# Mutations of a minibinder against a Guillardia theta COMM domain protein

A lone tryptophan lies among the leucines and phenylalanines of a largely helical site on the target, a COMM domain-containing protein from Guillardia theta. The sequence used may be just one domain of the protein. All structures and binding outcomes here were computational predictions, and none was measured experimentally.

Target sequence: MSANFRFQDGEVSATLIQDVKALKNLSEDQLEELVKICLQFLCSSDTETFVEKSTSYADRHEMNIGALKGSLRGLLNFFKGAARKYLSQALIQEDMMRFGFDENRAKIVASSWQAHFLALSRGIAGQVLPSLSPLPLLSLLL

Starting binder: DEIDEMAKLLAKTLQDGDKKAKKEFRKLFKKYKKENPEEPEVIIQRNIMEGLAWVRMAGKGFN

A model of the two together, with the target as the first chain:
């Protein structure tokens, strides 16, 4: 059933809805940790650390690889839209509640986004602050 | 969308050694870079592409 989400125009796929809704199975602390792993990756381009922290997270929380995969896919696709739309903290919280999250969990996601806002705004862009932050998987092809 | 397609091709290339996927990925990524100047949001989208590619590979056996 389609809702008026802000992170994406048009209908949100059933797979994306399922992936994001499954994050409700996480405790508040578990959700916050996973969200921060994703956002730190998006700000740093440090894929090695993202992989290490994600696999450690799954081990520590006894999460099977399929559950980890769905959780990361959901967060990454949500943040893809949030970044494209330049969503404010309030709009991110609204979208999370539209997915069916309680206010506390929705605030965790929105607050984490806001806390990384400056780094996300910089984009770790080589255009502003030249850096050697290669994308390891991508560099294997380039 | 373009990010999803590139993530799929990148994963196929790295996981399967798929030469056709590698060629198509390079073509799409070159076009994407040309059409999308490197602004902060575009850099984030490229990170998302790599993350989604890894997620595809990490789930091997759960397809």
């Amino acid at each position: 059933m389609s809702a008026n989400f802000r992170f994406q125009d048009g209908e949100v796929s059933a797979t994306l809805i399922q992936d994001v809704k499954a994050l409700k199975n996480l405790s508040e602390d578990q959700l916050e940790e996973l969200v921060k792993i994703c956002l730190q990756f998006l700000c740093s381009s440090d894929t090695e650390t993202f992989v290490e922290k994600s696999t450690s997270y799954a081990d520590r929380h006894e999460m099977n690889i399929g559950a980890l995969k769905g959780s990361l896919r959901g967060l990454l696709n949500f943040f893809k839209g949030a970044a494209r739309k330049y969503l404010s903290q309030a709009l991110i919280q609204e979208d999370m509640m539209r997915f069916g999250f309680d206010e506390n969990r929705a605030k965790i996601v929105a607050s984490s986004w806001q806390a990384h806002f400056l780094a996300l705004s910089r984009g770790i862009a080589g255009q502003v602050l030249p850096s050697l932050s290669p994308l390891p998987l991508l560099s294997l092809l380039l | 969308d373009e990010i999803d397609e590139m993530a799929k091709l990148l994963a196929k290339t790295l996981q399967d050694g798929d030469k056709k996927a590698k060629k198509e990925f390079r073509k799409l990524f070159k076009k994407y870079k040309k059409e999308n100047p490197e602004e902060p949001e575009v850099i984030i989208q490229r990170n998302i592409m790599e993350g989604l590619a890894w997620v595809r590979m990490a789930g091997k056996g759960f397809n």

The 63-residue binder laid its third helix along target Phe41, Leu42, Phe50 and Leu76, while its first two helices met the target's leucine-rich C-terminal tail. Each variant was made from, and compared with, the best design so far, called the template.

## L14F

Predicted affinity fell sharply with L14F. In the binder's first helix, Leu14 had rested against target Leu137 and Leu140. Phenylalanine met Leu137 and Leu141 instead, and the binder sat differently, suggesting that the ring did not fit the original arrangement.

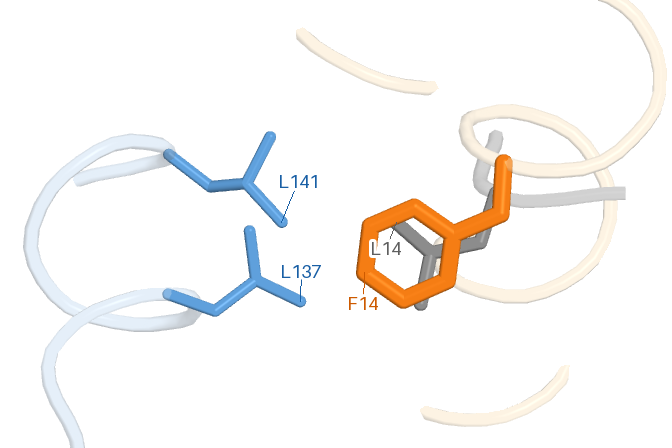
L14F beside target Leu137 and Leu141, with the old binder overlaid on the new pose, the old side chain gray, the new one orange and target residues blue. In every panel, a dashed line is a polar contact in that particular model; the discussion ignores those that don't recur across predictions.

## I48V and E50K

Together, I48V and E50K made predicted binding far weaker, and no reliable placement emerged. In the third helix, Ile48 had contacted target Leu42, Leu76 and Lys80. Binder Glu50 had hydrogen-bonded to target Thr47 and the backbone of Leu137 and Leu138. Either the smaller side chain or the reversed charge could have been responsible.

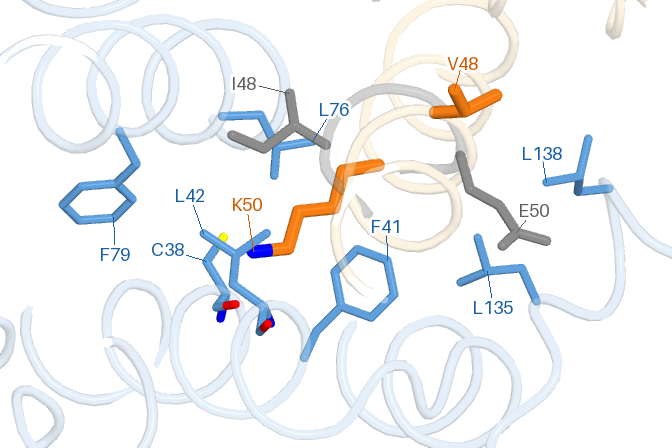
I48V and E50K overlaid on the template's pose, near target Phe41, Leu42, Leu76 and Leu138.

## E50Q and R56Q

The pairing of E50Q with R56Q was predicted to be very harmful, leaving the binding mode uncertain. Binder Arg56, also in the third helix, had only grazed target Lys69. Suspicion therefore fell on position 50, where an amide might have replaced the carboxylate's hydrogen bonds poorly, although the two effects were not separated.

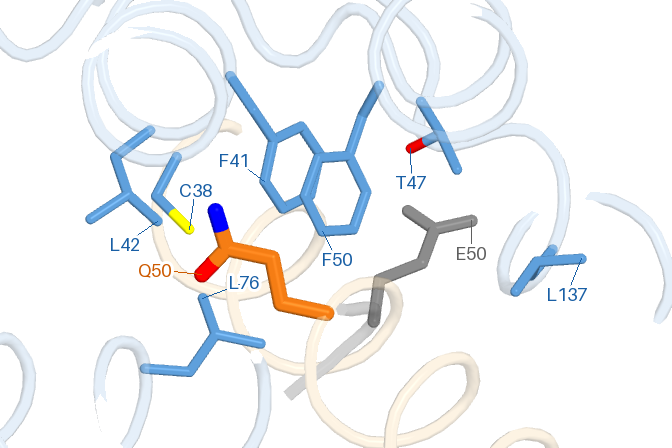
E50Q overlaid on the template's pose, near target Phe41, Thr47 and Leu137.

## E50W

With E50W alone, predicted affinity was much lower, and the complex could not be modelled with confidence. Tryptophan gave up the glutamate's hydrogen bonds to target Thr47 and the tail, and was probably too bulky for the space between them.

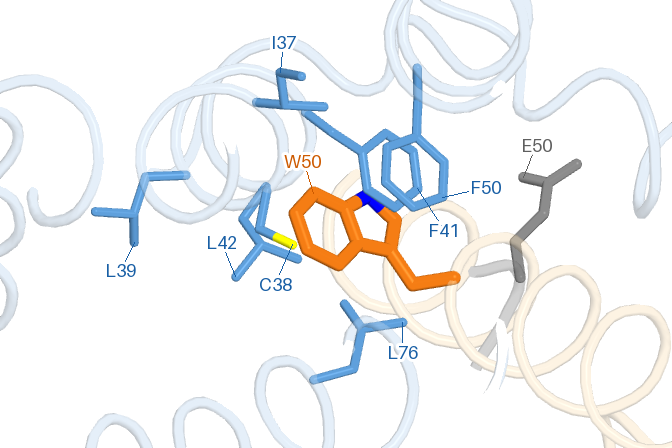
E50W overlaid on the template's pose, near target Cys38, Phe41, Leu42 and Phe50.

## E38L

Predicted affinity rose with E38L, and this variant became the template. Glu38, in the loop before the binder's third helix, had lacked a stable partner, whereas leucine brushed target Pro130 and Leu132. Farther away, binder Trp54 gained packing and a backbone hydrogen bond with target Lys69, and binder Val55 traded target Leu72 for Arg73. Removing a charge beside a nonpolar loop may have helped, but such light contact explained little by itself.

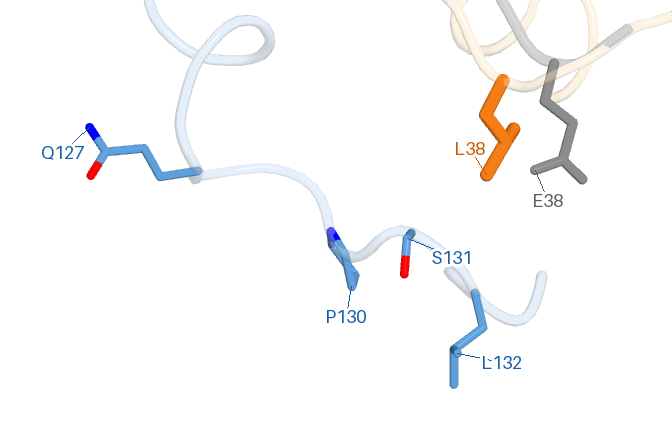
E38L beside target Gln127, Pro130, Ser131 and Leu132.

## F25M and Q45D

Combining F25M with Q45D lowered predicted affinity greatly and left no dependable pose. Phe25, in the binder's second helix, had lain against target Leu138 and Leu141. Gln45, in the third, had hydrogen-bonded to the backbone of target Lys80 and leaned on Arg84. Methionine lacked the ring's broad face, and aspartate was shorter and could not donate a hydrogen bond, so either might have contributed.

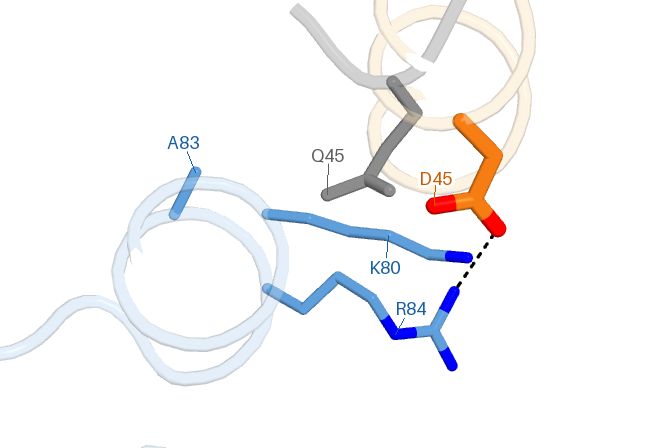
Q45D beside target Lys80, Ala83 and Arg84.

## A58P

A58P was predicted to be harmless but gave no clear gain, so the template stood. In the loop after the binder's third helix, proline skimmed target Lys69 just as alanine had. Binder Ile43 and Lys60 lost contact with target Ile124 and Ile65, respectively, at no evident cost.

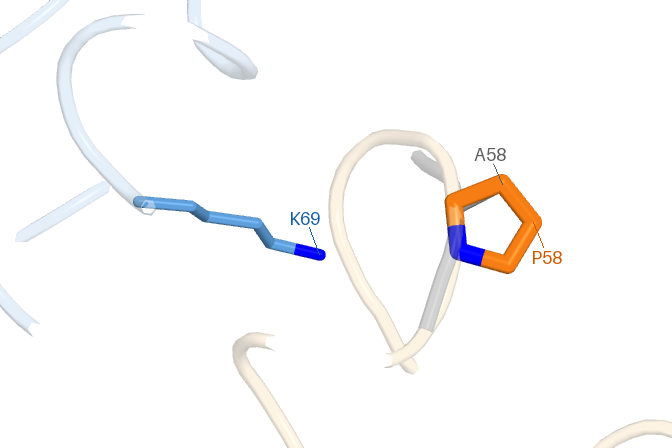
A58P beside target Lys69.

## E50I and A58P

Predicted binding was stronger when E50I accompanied A58P, and both mutations entered the template. Because the proline alone had been neutral, the isoleucine was the likely source, though cooperation remained possible.

Binder Glu50 had hydrogen-bonded to target Thr47 and the Leu137 backbone. Ile50 packed against target Phe41 and Leu141 instead, while Pro58 still only skimmed Lys69. Binder Ile44 also gained target Leu42 and Trp113, although binder Phe29 and Ile43 lost target Leu138 and Ile124. A compact hydrophobic group apparently repaid the loss of glutamate's bonds, where polar lysine and glutamine, each in a double mutant, and bulky tryptophan had not.

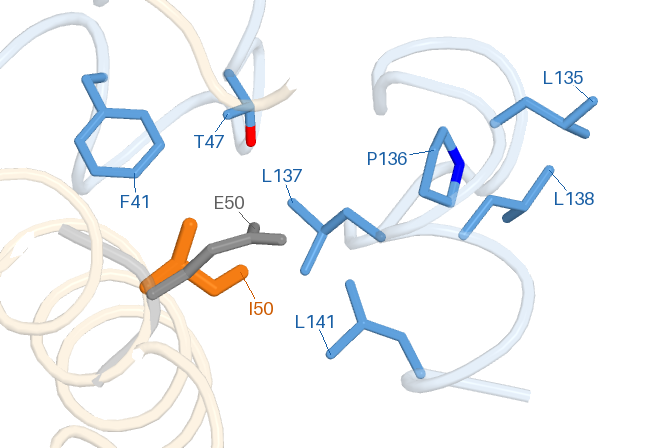
E50I among target Phe41, Thr47, Leu137 and Leu141.

## G59D

Predicted affinity fell with G59D. The backbone of Gly59, in the binder's final loop, had hydrogen-bonded to target Lys69. Aspartate lost that bond and made only glancing contact with Ile65 and Lys69, despite its complementary charge. Binder Lys60 also left target Thr55. The loop may have needed a backbone conformation that glycine adopts most easily.

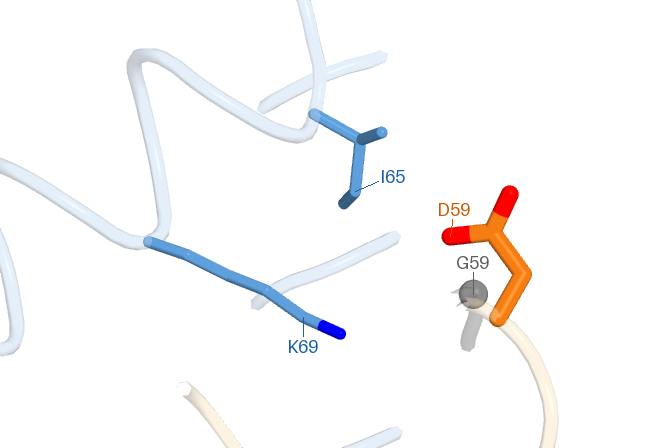
G59D beside target Ile65 and Lys69.

## K33A and F62M

The variant carrying K33A and F62M had lower predicted affinity. Lys33, in the binder's second helix, gave up only marginal contact with target Leu141 and Leu142. Binder Phe62, in the final loop, had spanned target Thr47, Val51, Pro134 and Leu137, of which methionine kept only Val51. Losing this bridge between helix and tail was the likelier cause, although neither mutation was tested alone.

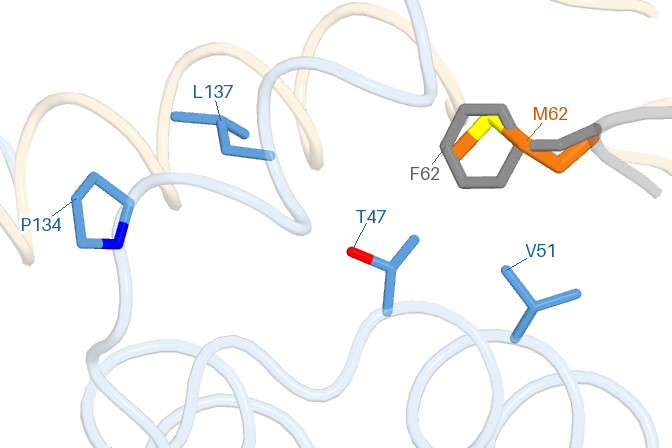
F62M near target Thr47, Val51, Pro134 and Leu137.

## I48L

I48L was predicted to be harmful. Binder Ile48 had nestled among target Leu42, Leu76, Phe79 and Lys80. Leucine no longer reached Phe79, and binder Gln45 stopped packing against Lys80. Since the two side chains are isomers, the pocket seemed sensitive to the position of the branch.

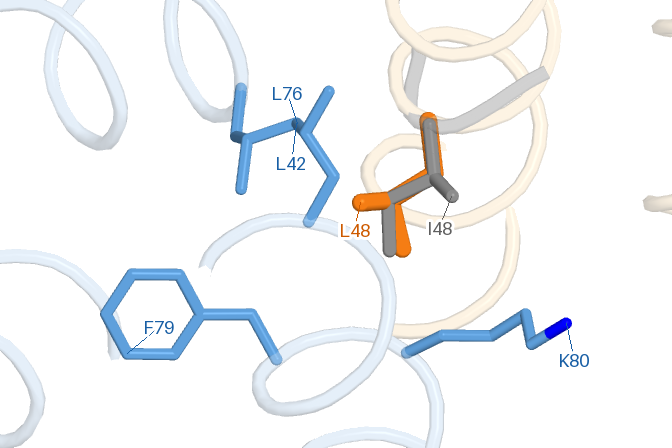
I48L among target Leu42, Leu76, Phe79 and Lys80.

## P58I

Predicted binding became much weaker with P58I. Isoleucine made fuller contact than proline, packing on target Leu68 and Lys69. However, binder Trp54 lost its backbone bond to Lys69, and binder Pro40 and Ile44 parted from target Ser121 and Trp113. With both alanine and proline tolerated here, the larger side chain may have nudged the third helix out of place.

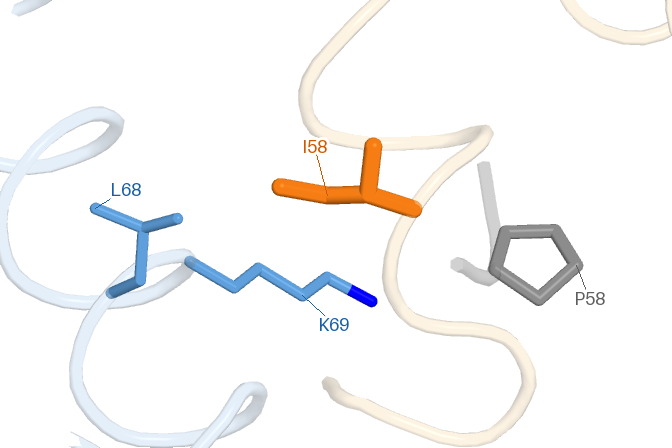
P58I beside target Leu68 and Lys69.

## R26V and K33Y

R26V with K33Y lowered predicted affinity. Arg26, in the binder's second helix, had hydrogen-bonded to the backbone of target Ser139, and valine substituted a nonpolar contact with Leu142. Binder Tyr33 found no steady partner. Binder Phe25 and Phe29 both gained target Leu138, but the added packing evidently did not offset the cost of the pair.

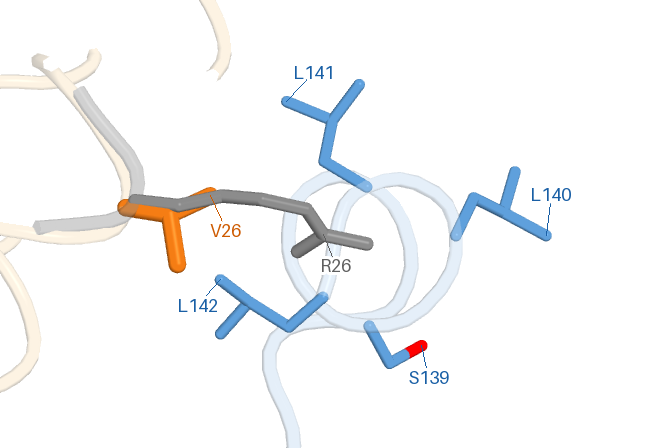
R26V beside target Ser139, Leu140, Leu141 and Leu142.

## R26S

On its own, R26S caused a steep fall in predicted affinity, and the binder's placement became uncertain. Serine was probably too short to reach the backbone of target Ser139, and offered little of valine's nonpolar surface in compensation. The arginine thus appeared to help secure the tail.

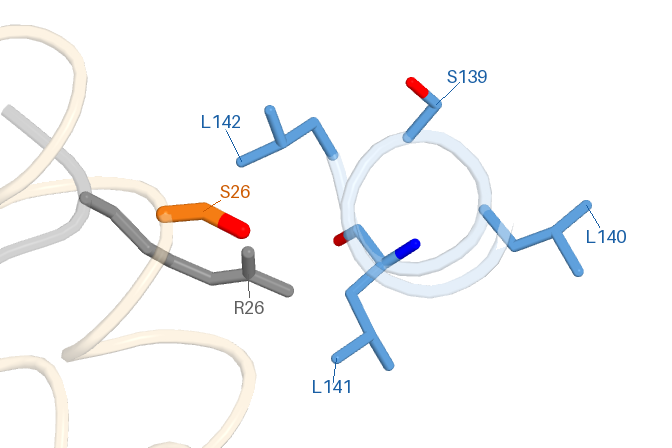
R26S near target Ser139, Leu140, Leu141 and Leu142.

## V55I

Predicted affinity was essentially unchanged by V55I, which was not retained. Near the end of the binder's third helix, isoleucine kept valine's contacts with target Lys69 and Arg73 and added Leu72. There seemed to be room for the extra carbon, but little reward for it.

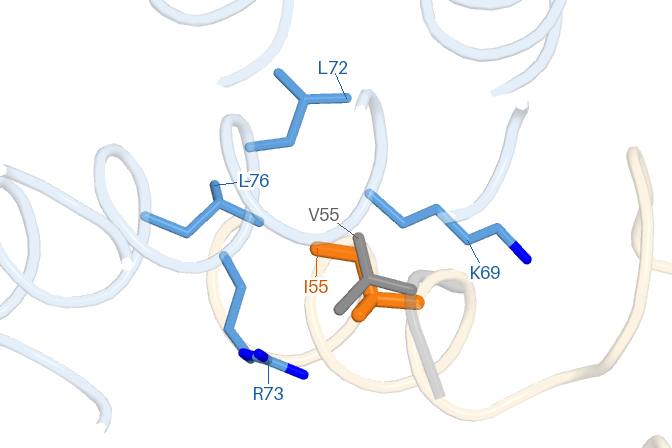
V55I beside target Lys69, Leu72, Arg73 and Leu76.

## R26E and E41S

Predicted binding was far weaker with R26E and E41S. Binder Glu26 lost the bond to target Ser139, as expected if its partner was a backbone carbonyl, which needs a donor. Early in the binder's third helix, Glu41 had lain against target Ala83, Arg84 and Tyr86, and serine held none of them. Their shares of the loss could not be separated.

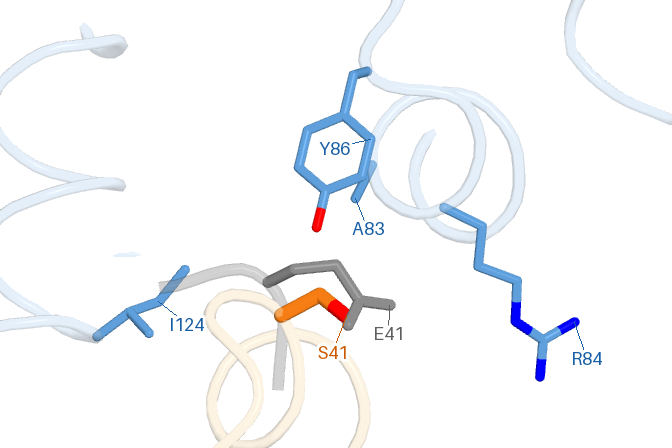
E41S near target Ala83, Arg84, Tyr86 and Ile124.

## The resulting design

The best design carried E38L, E50I and A58P. Its predicted binding was far stronger than that of the starting binder, and its interface was modelled with confidence. Binder Leu38 now rested on target Val128.

Final binder: DEIDEMAKLLAKTLQDGDKKAKKEFRKLFKKYKKENPLEPEVIIQRNIMIGLAWVRMPGKGFN

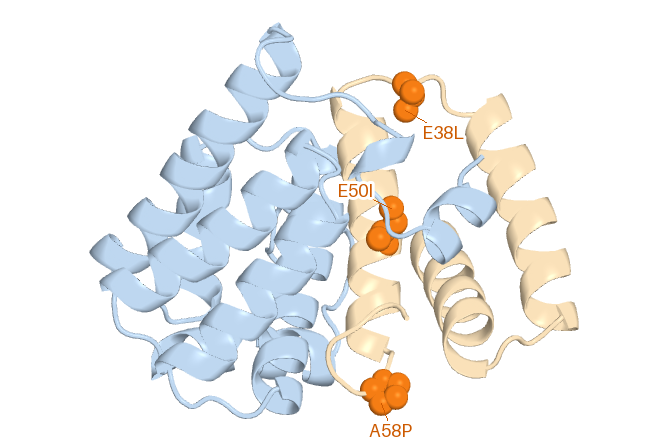
The whole final complex, with the target pale blue, the binder pale orange and side chains that differ from the start as orange spheres.

## What the target wanted from a binder

The predictions favored a closely fitted hydrophobic face on the binder's third helix. Ile48 suited the pocket at target Leu42, Leu76 and Phe79, and Ile50 suited Phe41 and Leu141. Binder Ile44 reached target Trp113 and Phe117, and binder Trp54 covered target Phe50 and Val51, though neither binder position was varied.

Around this core, the predictions favored leucine at binder position 38, leucine at 14 against the tail, arginine at 26 for the backbone of target Ser139, and glycine at 59 beside target Lys69. Binder position 58 accepted alanine or proline, and 55 accepted valine or isoleucine. Double mutants gave more tentative support for keeping binder Phe25, Glu41, Gln45 and Phe62.

The changes to avoid, by these predictions, were added bulk at binder positions 14 and 58, tryptophan at 50, leucine at 48, aspartate at 59 and loss of the long hydrogen-bond donor at 26. Extra contact alone did not ensure higher predicted affinity, especially when backbone hydrogen bonds were lost with it.